Designing a minibinder against a DUF5060 domain

A tryptophan sits on a strand of the DUF5060 domain-containing protein from the PVC group, offering its broad ring beside a phenylalanine and a leucine, with charged residues nearby. An 80-residue helical minibinder lies across this patch. Every structure and binding effect described here is computed, and nothing has been measured.

Target sequence: MDFSMEFPSGPWTGFYNYRNSARKHRMDLVLSFSNHVVSGDGRDDIGPFFIAGRFDETNGECYWTKTYIGGHDVYYRGFREGKGIWGLWELPHESGGFHIWPLGEAEGEQDYESADEPAPVEAVNA

Starting binder: QQLTLEEMFAIMDRLLDDLLAGKIDAPAFMDGVREIRRLIQNGNFTPEEKAELRARAREIFRRGRRRLFNESDDDAAAAR

Modelled complex:
Amino acid sequence: MDFSMEFPSGPWTGFYNYRNSARKHRMDLVLSFSNHVVSGDGRDDIGPFFIAGRFDETNGECYWTKTYIGGHDVYYRGFREGKGIWGLWELPHESGGFHIWPLGEAEGEQDYESADEPAPVEAVNA
Amino acid sequence: QQLTLEEMFAIMDRLLDDLLAGKIDAPAFMDGVREIRRLIQNGNFTPEEKAELRARAREIFRRGRRRLFNESDDDAAAAR
């Protein structure tokens, strides 16, 4: 039996960070999940953006492109887990992590309130 | 092909330990996360066993996420 993950449409919040950086950069999004397609828009400290991609509720994987308006694309991949989605983002010469969760759901086991403090990020090999 | 609960827990612990020790990077950790999720989903476990495995995996993955987002000595500034 496949495990089926729920992807609630609506407002989401969270952060991204650069590899090897403790700083969390807050982002707020409105996402729609339907028929294996995720779409939406949001804003973070760089600016406003659109989201377009796909999700799979049987294994909880999701993949999308974040496109900054008037700017560049960032590729995201992640897993639905607990109350949110977490994973990695990448550009040709940079990468990092992200973790977002829906507004209006109870907090999961992850601490989501520490957006103002730098977050330690272990150095990673590429 | 069939792993026991103990073997699954050991795989999860090893994945987290390797990340915390710096033996694997974030992409490799994500690959391990994907494999653990696949093993639980496709494994020949009872629904109760899958629930136990998922609860433990959630805690392991939460700790890995905290490492990926909570430990850094430096900031890298992005060009706007």
């Amino acid at each position: 039996m496949d495990f089926s993950m729920e992807f609630p449409s609506g407002p989401w919040t969270g952060f991204y960070n650069y590899r090897n950086s403790a700083r969390k950069h807050r982002m707020d999004l409105v996402l729609s999940f339907s028929n294996h397609v995720v779409s939406g828009d949001g804003r973070d400290d760089i600016g406003p953006f659109f989201i377009a991609g796909r999700f799979d509720e049987t294994n909880g994987e999701c993949y999308w492109t974040k496109t900054y308006i008037g700017g560049h694309d960032v590729y995201y991949r992640g897993f639905r887990e607990g109350k949110g989605i977490w994973g990695l983002w990448e550009l040709p010469h940079e990468s990092g992590g992200f973790h977002i969760w829906p507004l209006g759901e109870a907090e999961g086991e992850q601490d989501y309130e520490s957006a103002d403090e730098p977050a330690p990020v272990e150095a990673v090999n590429a | 092909q069939q792993l026991t609960l103990e073997e699954m827990f050991a795989i999860m612990d090893r994945l987290l330990d390797d990340l915390l020790a710096g033996k694997i990077d974030a992409p490799a950790f994500m690959d391990g996360v994907r494999e653990i999720r696949r093993l639980i989903q496709n494994g020949n476990f009872t629904p109760e066993e899958k629930a136990e495995l998922r609860a433990r995996a959630r805690e392991i993955f939460r700790r890995g996420r905290r490492r990926l987002f909570n430990e850094s000595d430096d900031d890298a500034a992005a060009a706007r």

The binder faces the target with its second and third helices. Each variant mutates the best design so far, initially this starting binder, and is compared with it.

What does D25Q/S72Y do? Both positions lie in binder loops: D25 has no lasting partner, while S72 hydrogen-bonds to the backbone of target N20.

Result: predicted binding is weaker, and the starting design stays. Y72 rests against target S21 and A22, the binder shifts, and the salt bridge to target E81 passes from binder R65 to R37. The new packing may not repay the lost hydrogen bond, though D25Q could also contribute.

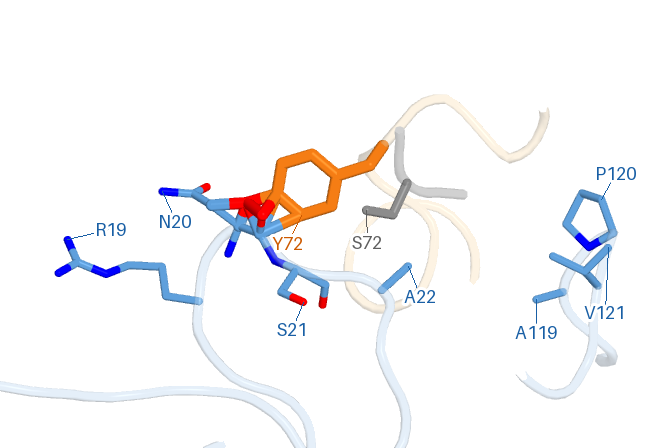
S72Y, with the old side chain gray, the new one orange, and target residues including N20, S21 and A22 blue. In every panel, a dashed line is a polar contact in that particular model; only those that persist from model to model count as bonds in the text.

How does M30L/N70G fare? M30, on helix 2, lies against target R77, F79, W86, G87 and L88; N70, on helix 3, only grazes target A119 and V121.

Result: the pair is expected to hurt and is dropped. No reliable bound arrangement emerges. Flexible glycine may loosen the end of helix 3, but this variant cannot separate the two mutations.

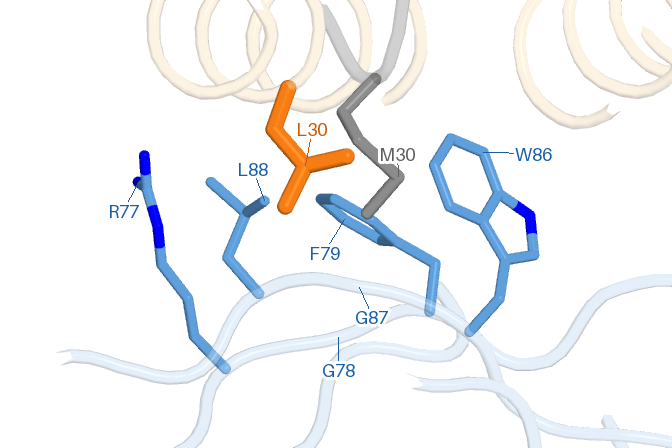
M30L beside target R77, F79, W86 and L88.

What if two charged residues turn hydrophobic, as in R54F/E71L? R54, on helix 3, touches target F3, and loop residue E71 has no consistent contact.

Result: this is predicted to diminish binding, so neither mutation stays. The binder cannot be placed with confidence, leaving no contacts to explain why.

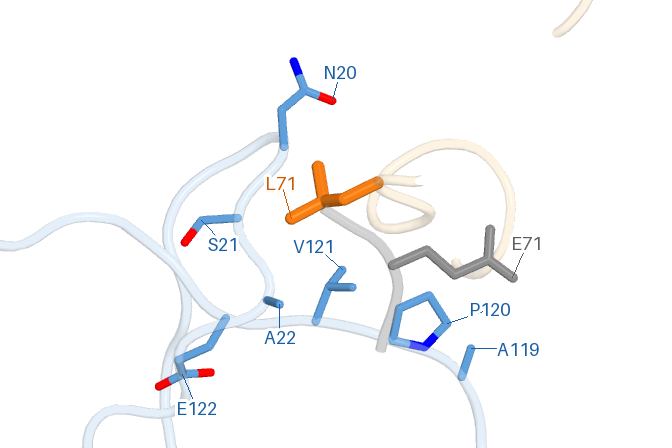
E71L near target N20, S21, A22 and V121.

What about P27A/M30L, both on helix 2? P27 brushes target R77 and L88, while M30 spans target R77, F79, W86, G87 and L88.

Result: predicted binding is stronger, and this becomes the best design so far. L30 keeps all of methionine's partners except R77. As the binder shifts, its L68 and F69 reach target W86 and its R37 meets target M5, although F69 leaves target H99. Alanine may let the helix settle differently while leucine preserves the hydrophobic fit. Since M30L also appears in a losing pair, its companion mutation seems to matter.

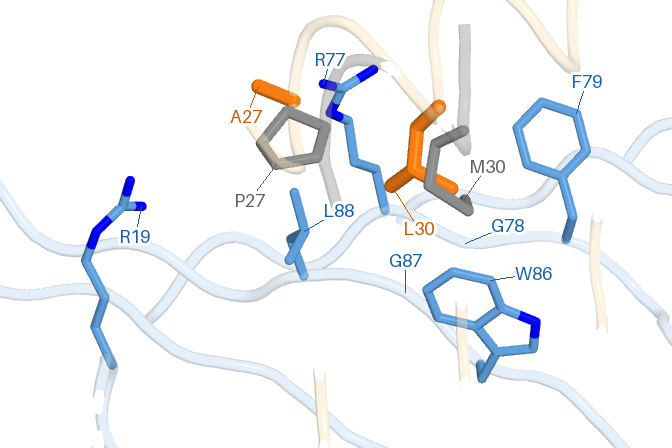
P27A and M30L with target R77, F79, W86 and L88.

Does R80Y make a difference? R80 ends the binder chain and holds no steady contact with the target.

Result: predicted binding is about the same, and R80 stays. Tyrosine finds no partner either, which probably explains the indifference despite some rearranged contacts elsewhere.

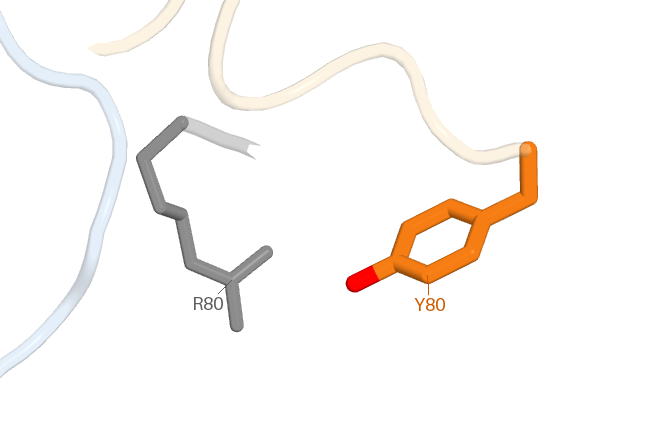
R80Y, with the old binder overlaid on the new pose and no target residue close enough to draw.

What follows from D74I, which trades an acid for a branched hydrophobic side chain on helix 4? D74 has no regular partner on the target.

Result: predicted binding is far stronger, and D74I is carried forward. I74 makes no steady contact itself, so direct packing does not explain the gain. The binder shifts: its V33 meets target W86, F69 regains target H99, and N70 hydrogen-bonds to the backbone of target S21, while binder F29, L68 and F69 leave W86. The effect may be indirect, through how the helices sit.

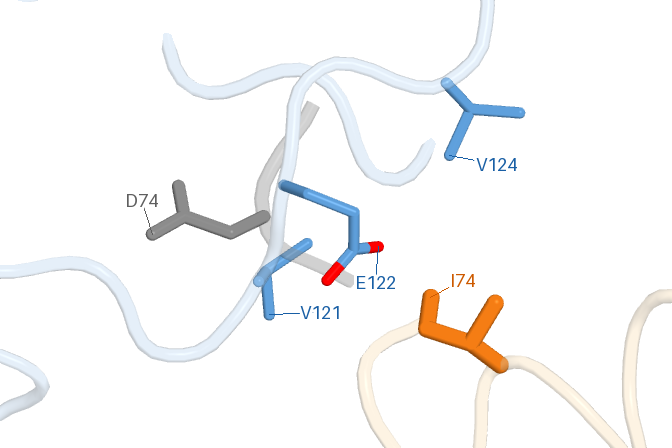
D74I near target V121, E122 and V124, with the old binder overlaid on the new pose.

How does the design respond to F69A? This helix 3 phenylalanine lies against target F15, G97, F98 and H99.

Result: the mutation is expected to hurt badly, and F69 stays. No dependable complex is predicted. A methyl group presumably cannot cover the largely aromatic surface that the ring occupies.

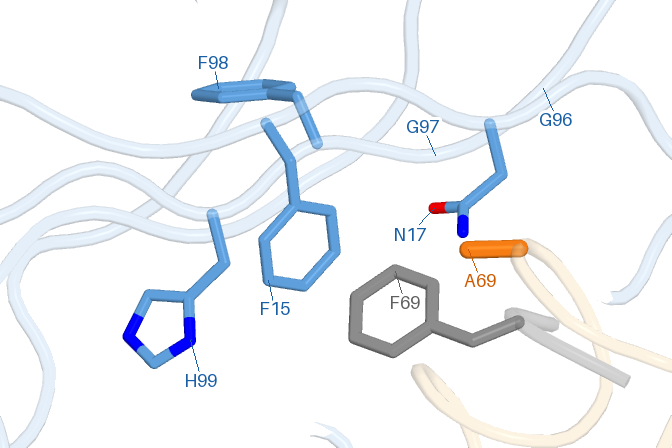
F69A facing target F15, G97, F98 and H99.

And what of D31Q/F69V? D31, on helix 2, forms a salt bridge with target R77, and F69 covers the patch around target F15 and F98.

Result: predicted binding is much weaker, and the pair is discarded. The binder has no convincing placement. Valine, like alanine, may be too small to replace the ring, and neutral glutamine gives up a charge pair; their shares are unknown.

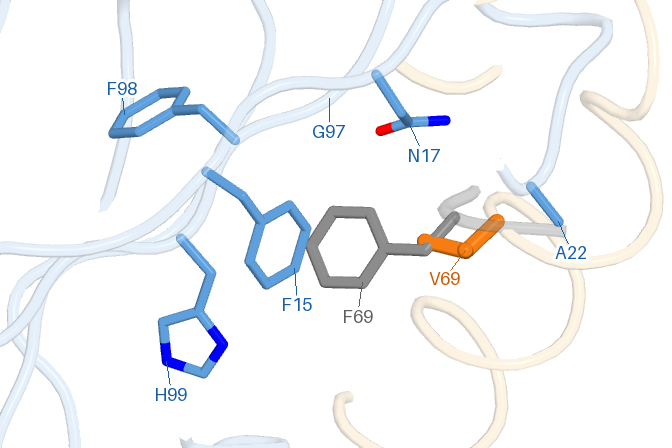
F69V overlaid on the earlier pose, beside target F15, G97, F98 and H99.

Where does A27E/E71Q lead? In the best design so far, the backbone of A27 hydrogen-bonds to target R77, and loop residue E71 forms a salt bridge with target K24.

Result: the pair is predicted to diminish binding sharply and is not kept. Its bound position is uncertain. Glutamate might seem a good neighbour for R77, but it could crowd the start of helix 2, while Q71 lacks the charge to pair with K24.

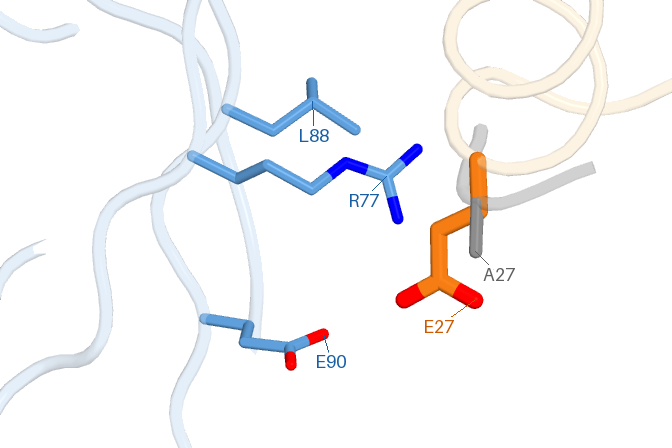
A27E near target R77, L88 and E90.

What happens with R34E/R65S? R34, on helix 2, touches target F79 and forms a salt bridge with target E61. R65, on helix 3, pairs with target E81 and lies along target W86 and H99.

Result: predicted binding is far weaker, so both arginines remain. No trustworthy pose is found. E34 would plausibly repel E61, and serine offers neither arginine's charge nor its reach. Either could be responsible.

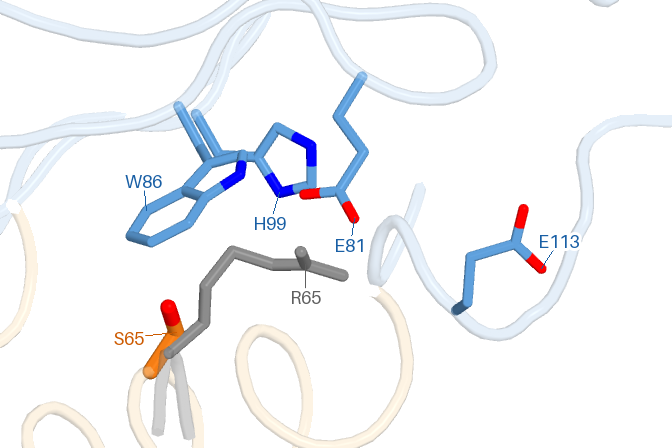
R65S overlaid on the earlier pose, with target E81, W86 and H99.

How about V33I/R62A? V33, on helix 2, sits against target F79 and W86, whereas R62, on helix 3, has no stable contact.

Result: these mutations are expected to hurt greatly and are left behind. I33 loses steady contact with both rings, A62 just skims target E81, and the shifted binder loses its N70 and E71 contacts with target S21 and K24. Isoleucine's extra carbon may not fit, though R62A clouds that reading.

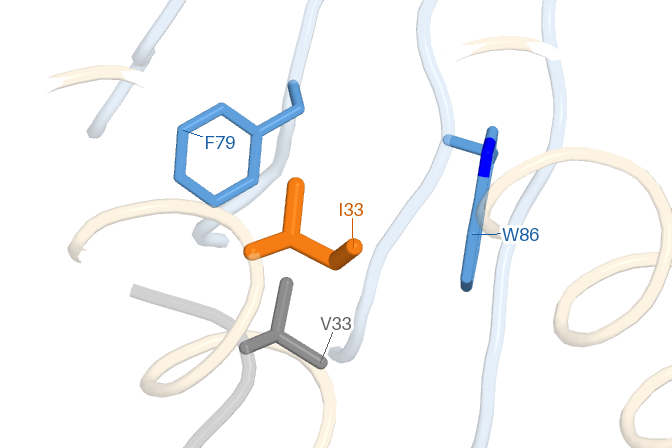
V33I beside target F79 and W86.

What does a large aromatic ring do in D31W? The aspartate it replaces on helix 2 pairs with target R77.

Result: predicted binding is much weaker, and D31 is retained. The complex cannot be modelled confidently. Both replacements tried here remove the negative charge, which suggests that the salt bridge matters, although tryptophan's bulk may also interfere.

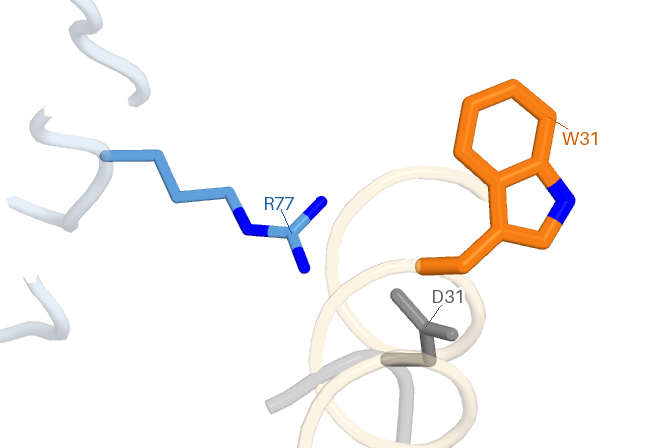
D31W next to target R77.

What does V33I do alone? Binder R62 now stays in place, and only the valine against target F79 and W86 changes.

Result: this single mutation is predicted to diminish binding severely, so valine stays. No reliable placement emerges. V33I is thus enough for a large loss without R62A, probably because space against the two rings is tight.

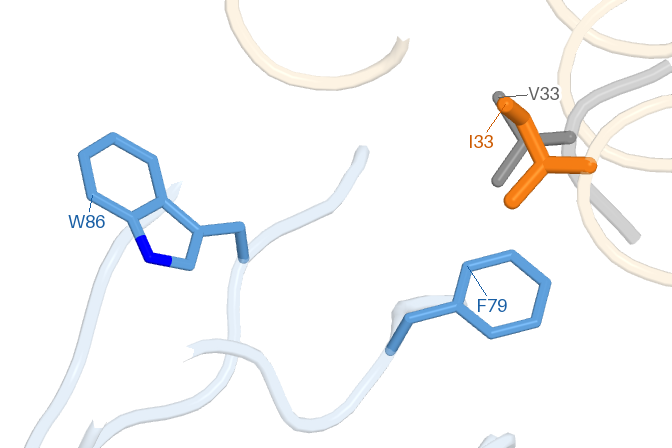
V33I as a single mutation, with target F79 and W86.

How does helix 2 take R37D/Q41Y? R37 hydrogen-bonds to the backbone of target N59 and R80 and leans on target F79; Q41 lightly touches target T58.

Result: predicted binding is far weaker, and the pair is set aside. The binder finds no well-defined position. Short, negative aspartate probably cannot replace either arginine's hydrogen bonds or its packing, but Y41 may share the blame.

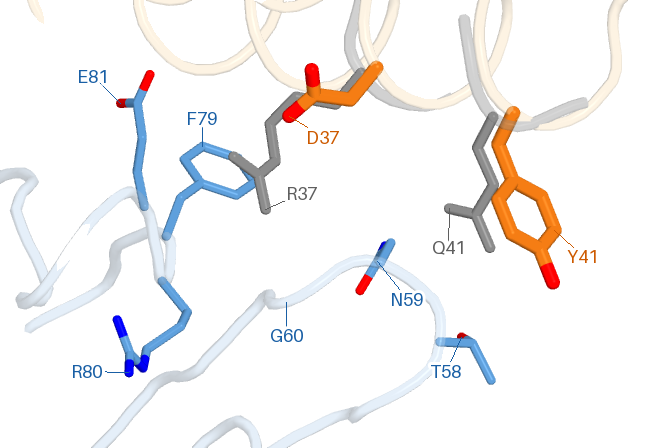
R37D and Q41Y overlaid on the earlier pose, near target T58, N59, F79 and R80.

What comes of R37Y/F61L? R37 contacts target N59, F79 and R80, while F61, on helix 3, rests on target E81 and W86.

Result: the pair is predicted to boost binding and joins the best design so far. Y37 lies against N59 and F79 without arginine's backbone hydrogen bonds. L61 touches F79, E81 and W86, and its backbone hydrogen-bonds to W86. Binder F29, R54 and R58 gain contacts with target W86, N59 and M5 respectively, while binder L30, V33 and R34 lose their packing against target R77, W86 and F79. Position 37 may need reach and packing surface, which tyrosine has and aspartate lacks, but neither mutation is tested alone.

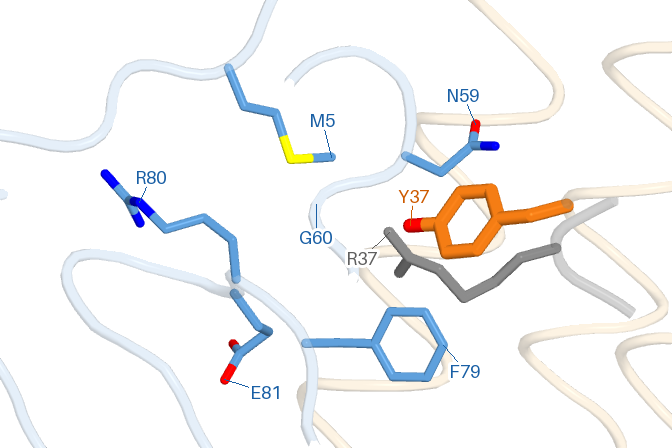
R37Y among target M5, N59, F79 and R80.

Does Q1N/D17A alter anything? Q1 begins the binder and D17 lies on helix 1, neither in regular contact with the target.

Result: predicted binding is essentially unchanged, and neither is adopted. Binder Q41 gains a hydrogen bond to target N59 and binder E71 meets target H99, but the mutated residues remain off the interface, probably why they count for little.

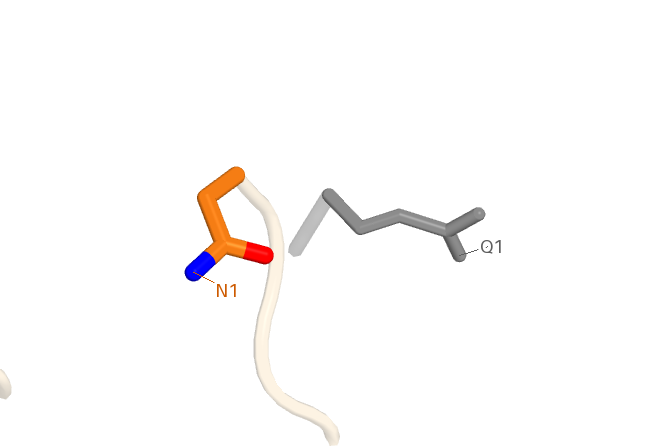
Q1N, with no target residue near enough to show.

What is the effect of adding an acid to helix 4 with A77D? Binder A77 has no lasting target contact.

Result: it is expected neither to help nor to hurt, and alanine stays. D77 touches target K83, and binder R58 reaches target F3. These contacts may be too peripheral to add much.

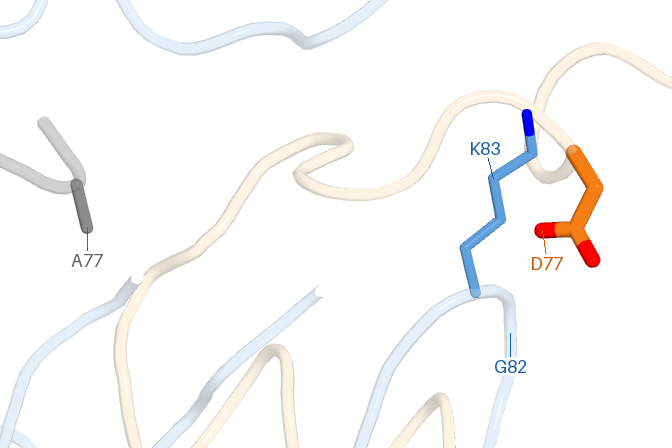
A77D by target G82 and K83, with the old binder overlaid on the new pose.

What if helix 1 gains a positive charge through L20K? Binder L20 does not steadily touch the target.

Result: predicted binding holds about level, so leucine remains. K20 also lacks a partner. Binder N70 gains a backbone hydrogen bond with target A119 while binder F69 leaves target H99, changes that may offset each other.

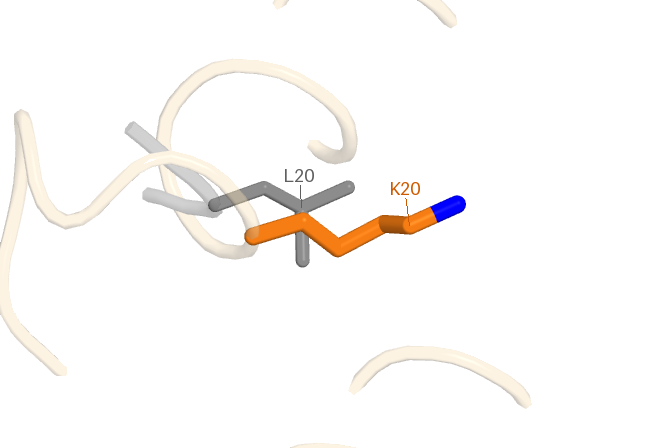
L20K, with no target residue within drawing range.

How does Q41E, from amide to acid, play out? Q41, on helix 2, makes only glancing contact with target T58 and N59.

Result: there is no clear change in predicted binding, and Q41 is kept. E41 has no steady contact, suggesting that those light touches contribute little.

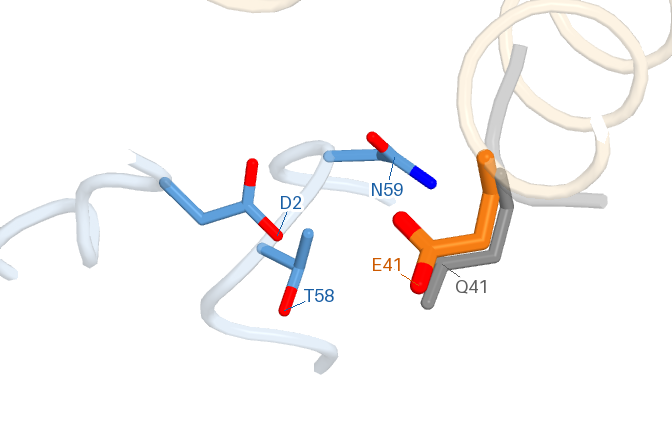
Q41E near target D2, T58 and N59.

The best design overall carries P27A/M30L/R37Y/F61L/D74I. Its predicted binding is far stronger than that of the starting binder, and its interface is modelled with confidence.

Final binder: QQLTLEEMFAIMDRLLDDLLAGKIDAAAFLDGVREIYRLIQNGNFTPEEKAELRARAREILRRGRRRLFNESDIDAAAAR

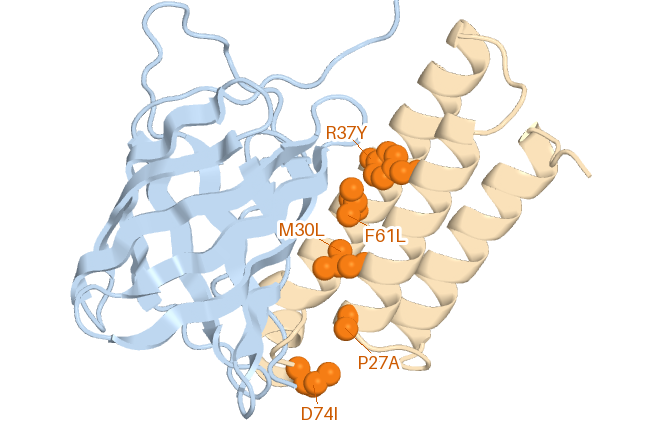
The whole final complex, with the target pale blue, the binder pale orange and the side chains that differ from the start as orange spheres.

So what does this target want? The predictions favor closely fitted hydrophobic side chains over target F79, W86 and L88: leucines at binder positions 30 and 61, a small valine at 33, and a long or aromatic residue at 37. They also favor phenylalanine at 69, against target F15, F98 and H99. The evidence for V33 and F69 includes single mutations, whereas A27, L30, Y37 and L61 are supported only in pairs. Around this core, the favored charges are complementary: binder D31 with target R77, binder R34 with target E61, and binder R65 with target E81. Isoleucine at 74 is expected to help greatly, though no direct contact explains it.

The predictions argue against shrinking F69, enlarging V33 even to isoleucine, or replacing D31 with a bulky neutral ring. With less certainty about the individual mutations, they also disfavor acids at 27, 34 or 37, serine at 65 and glycine at 70. The mutations tried on helix 1 and at the two terminal residues leave predicted binding about where it is.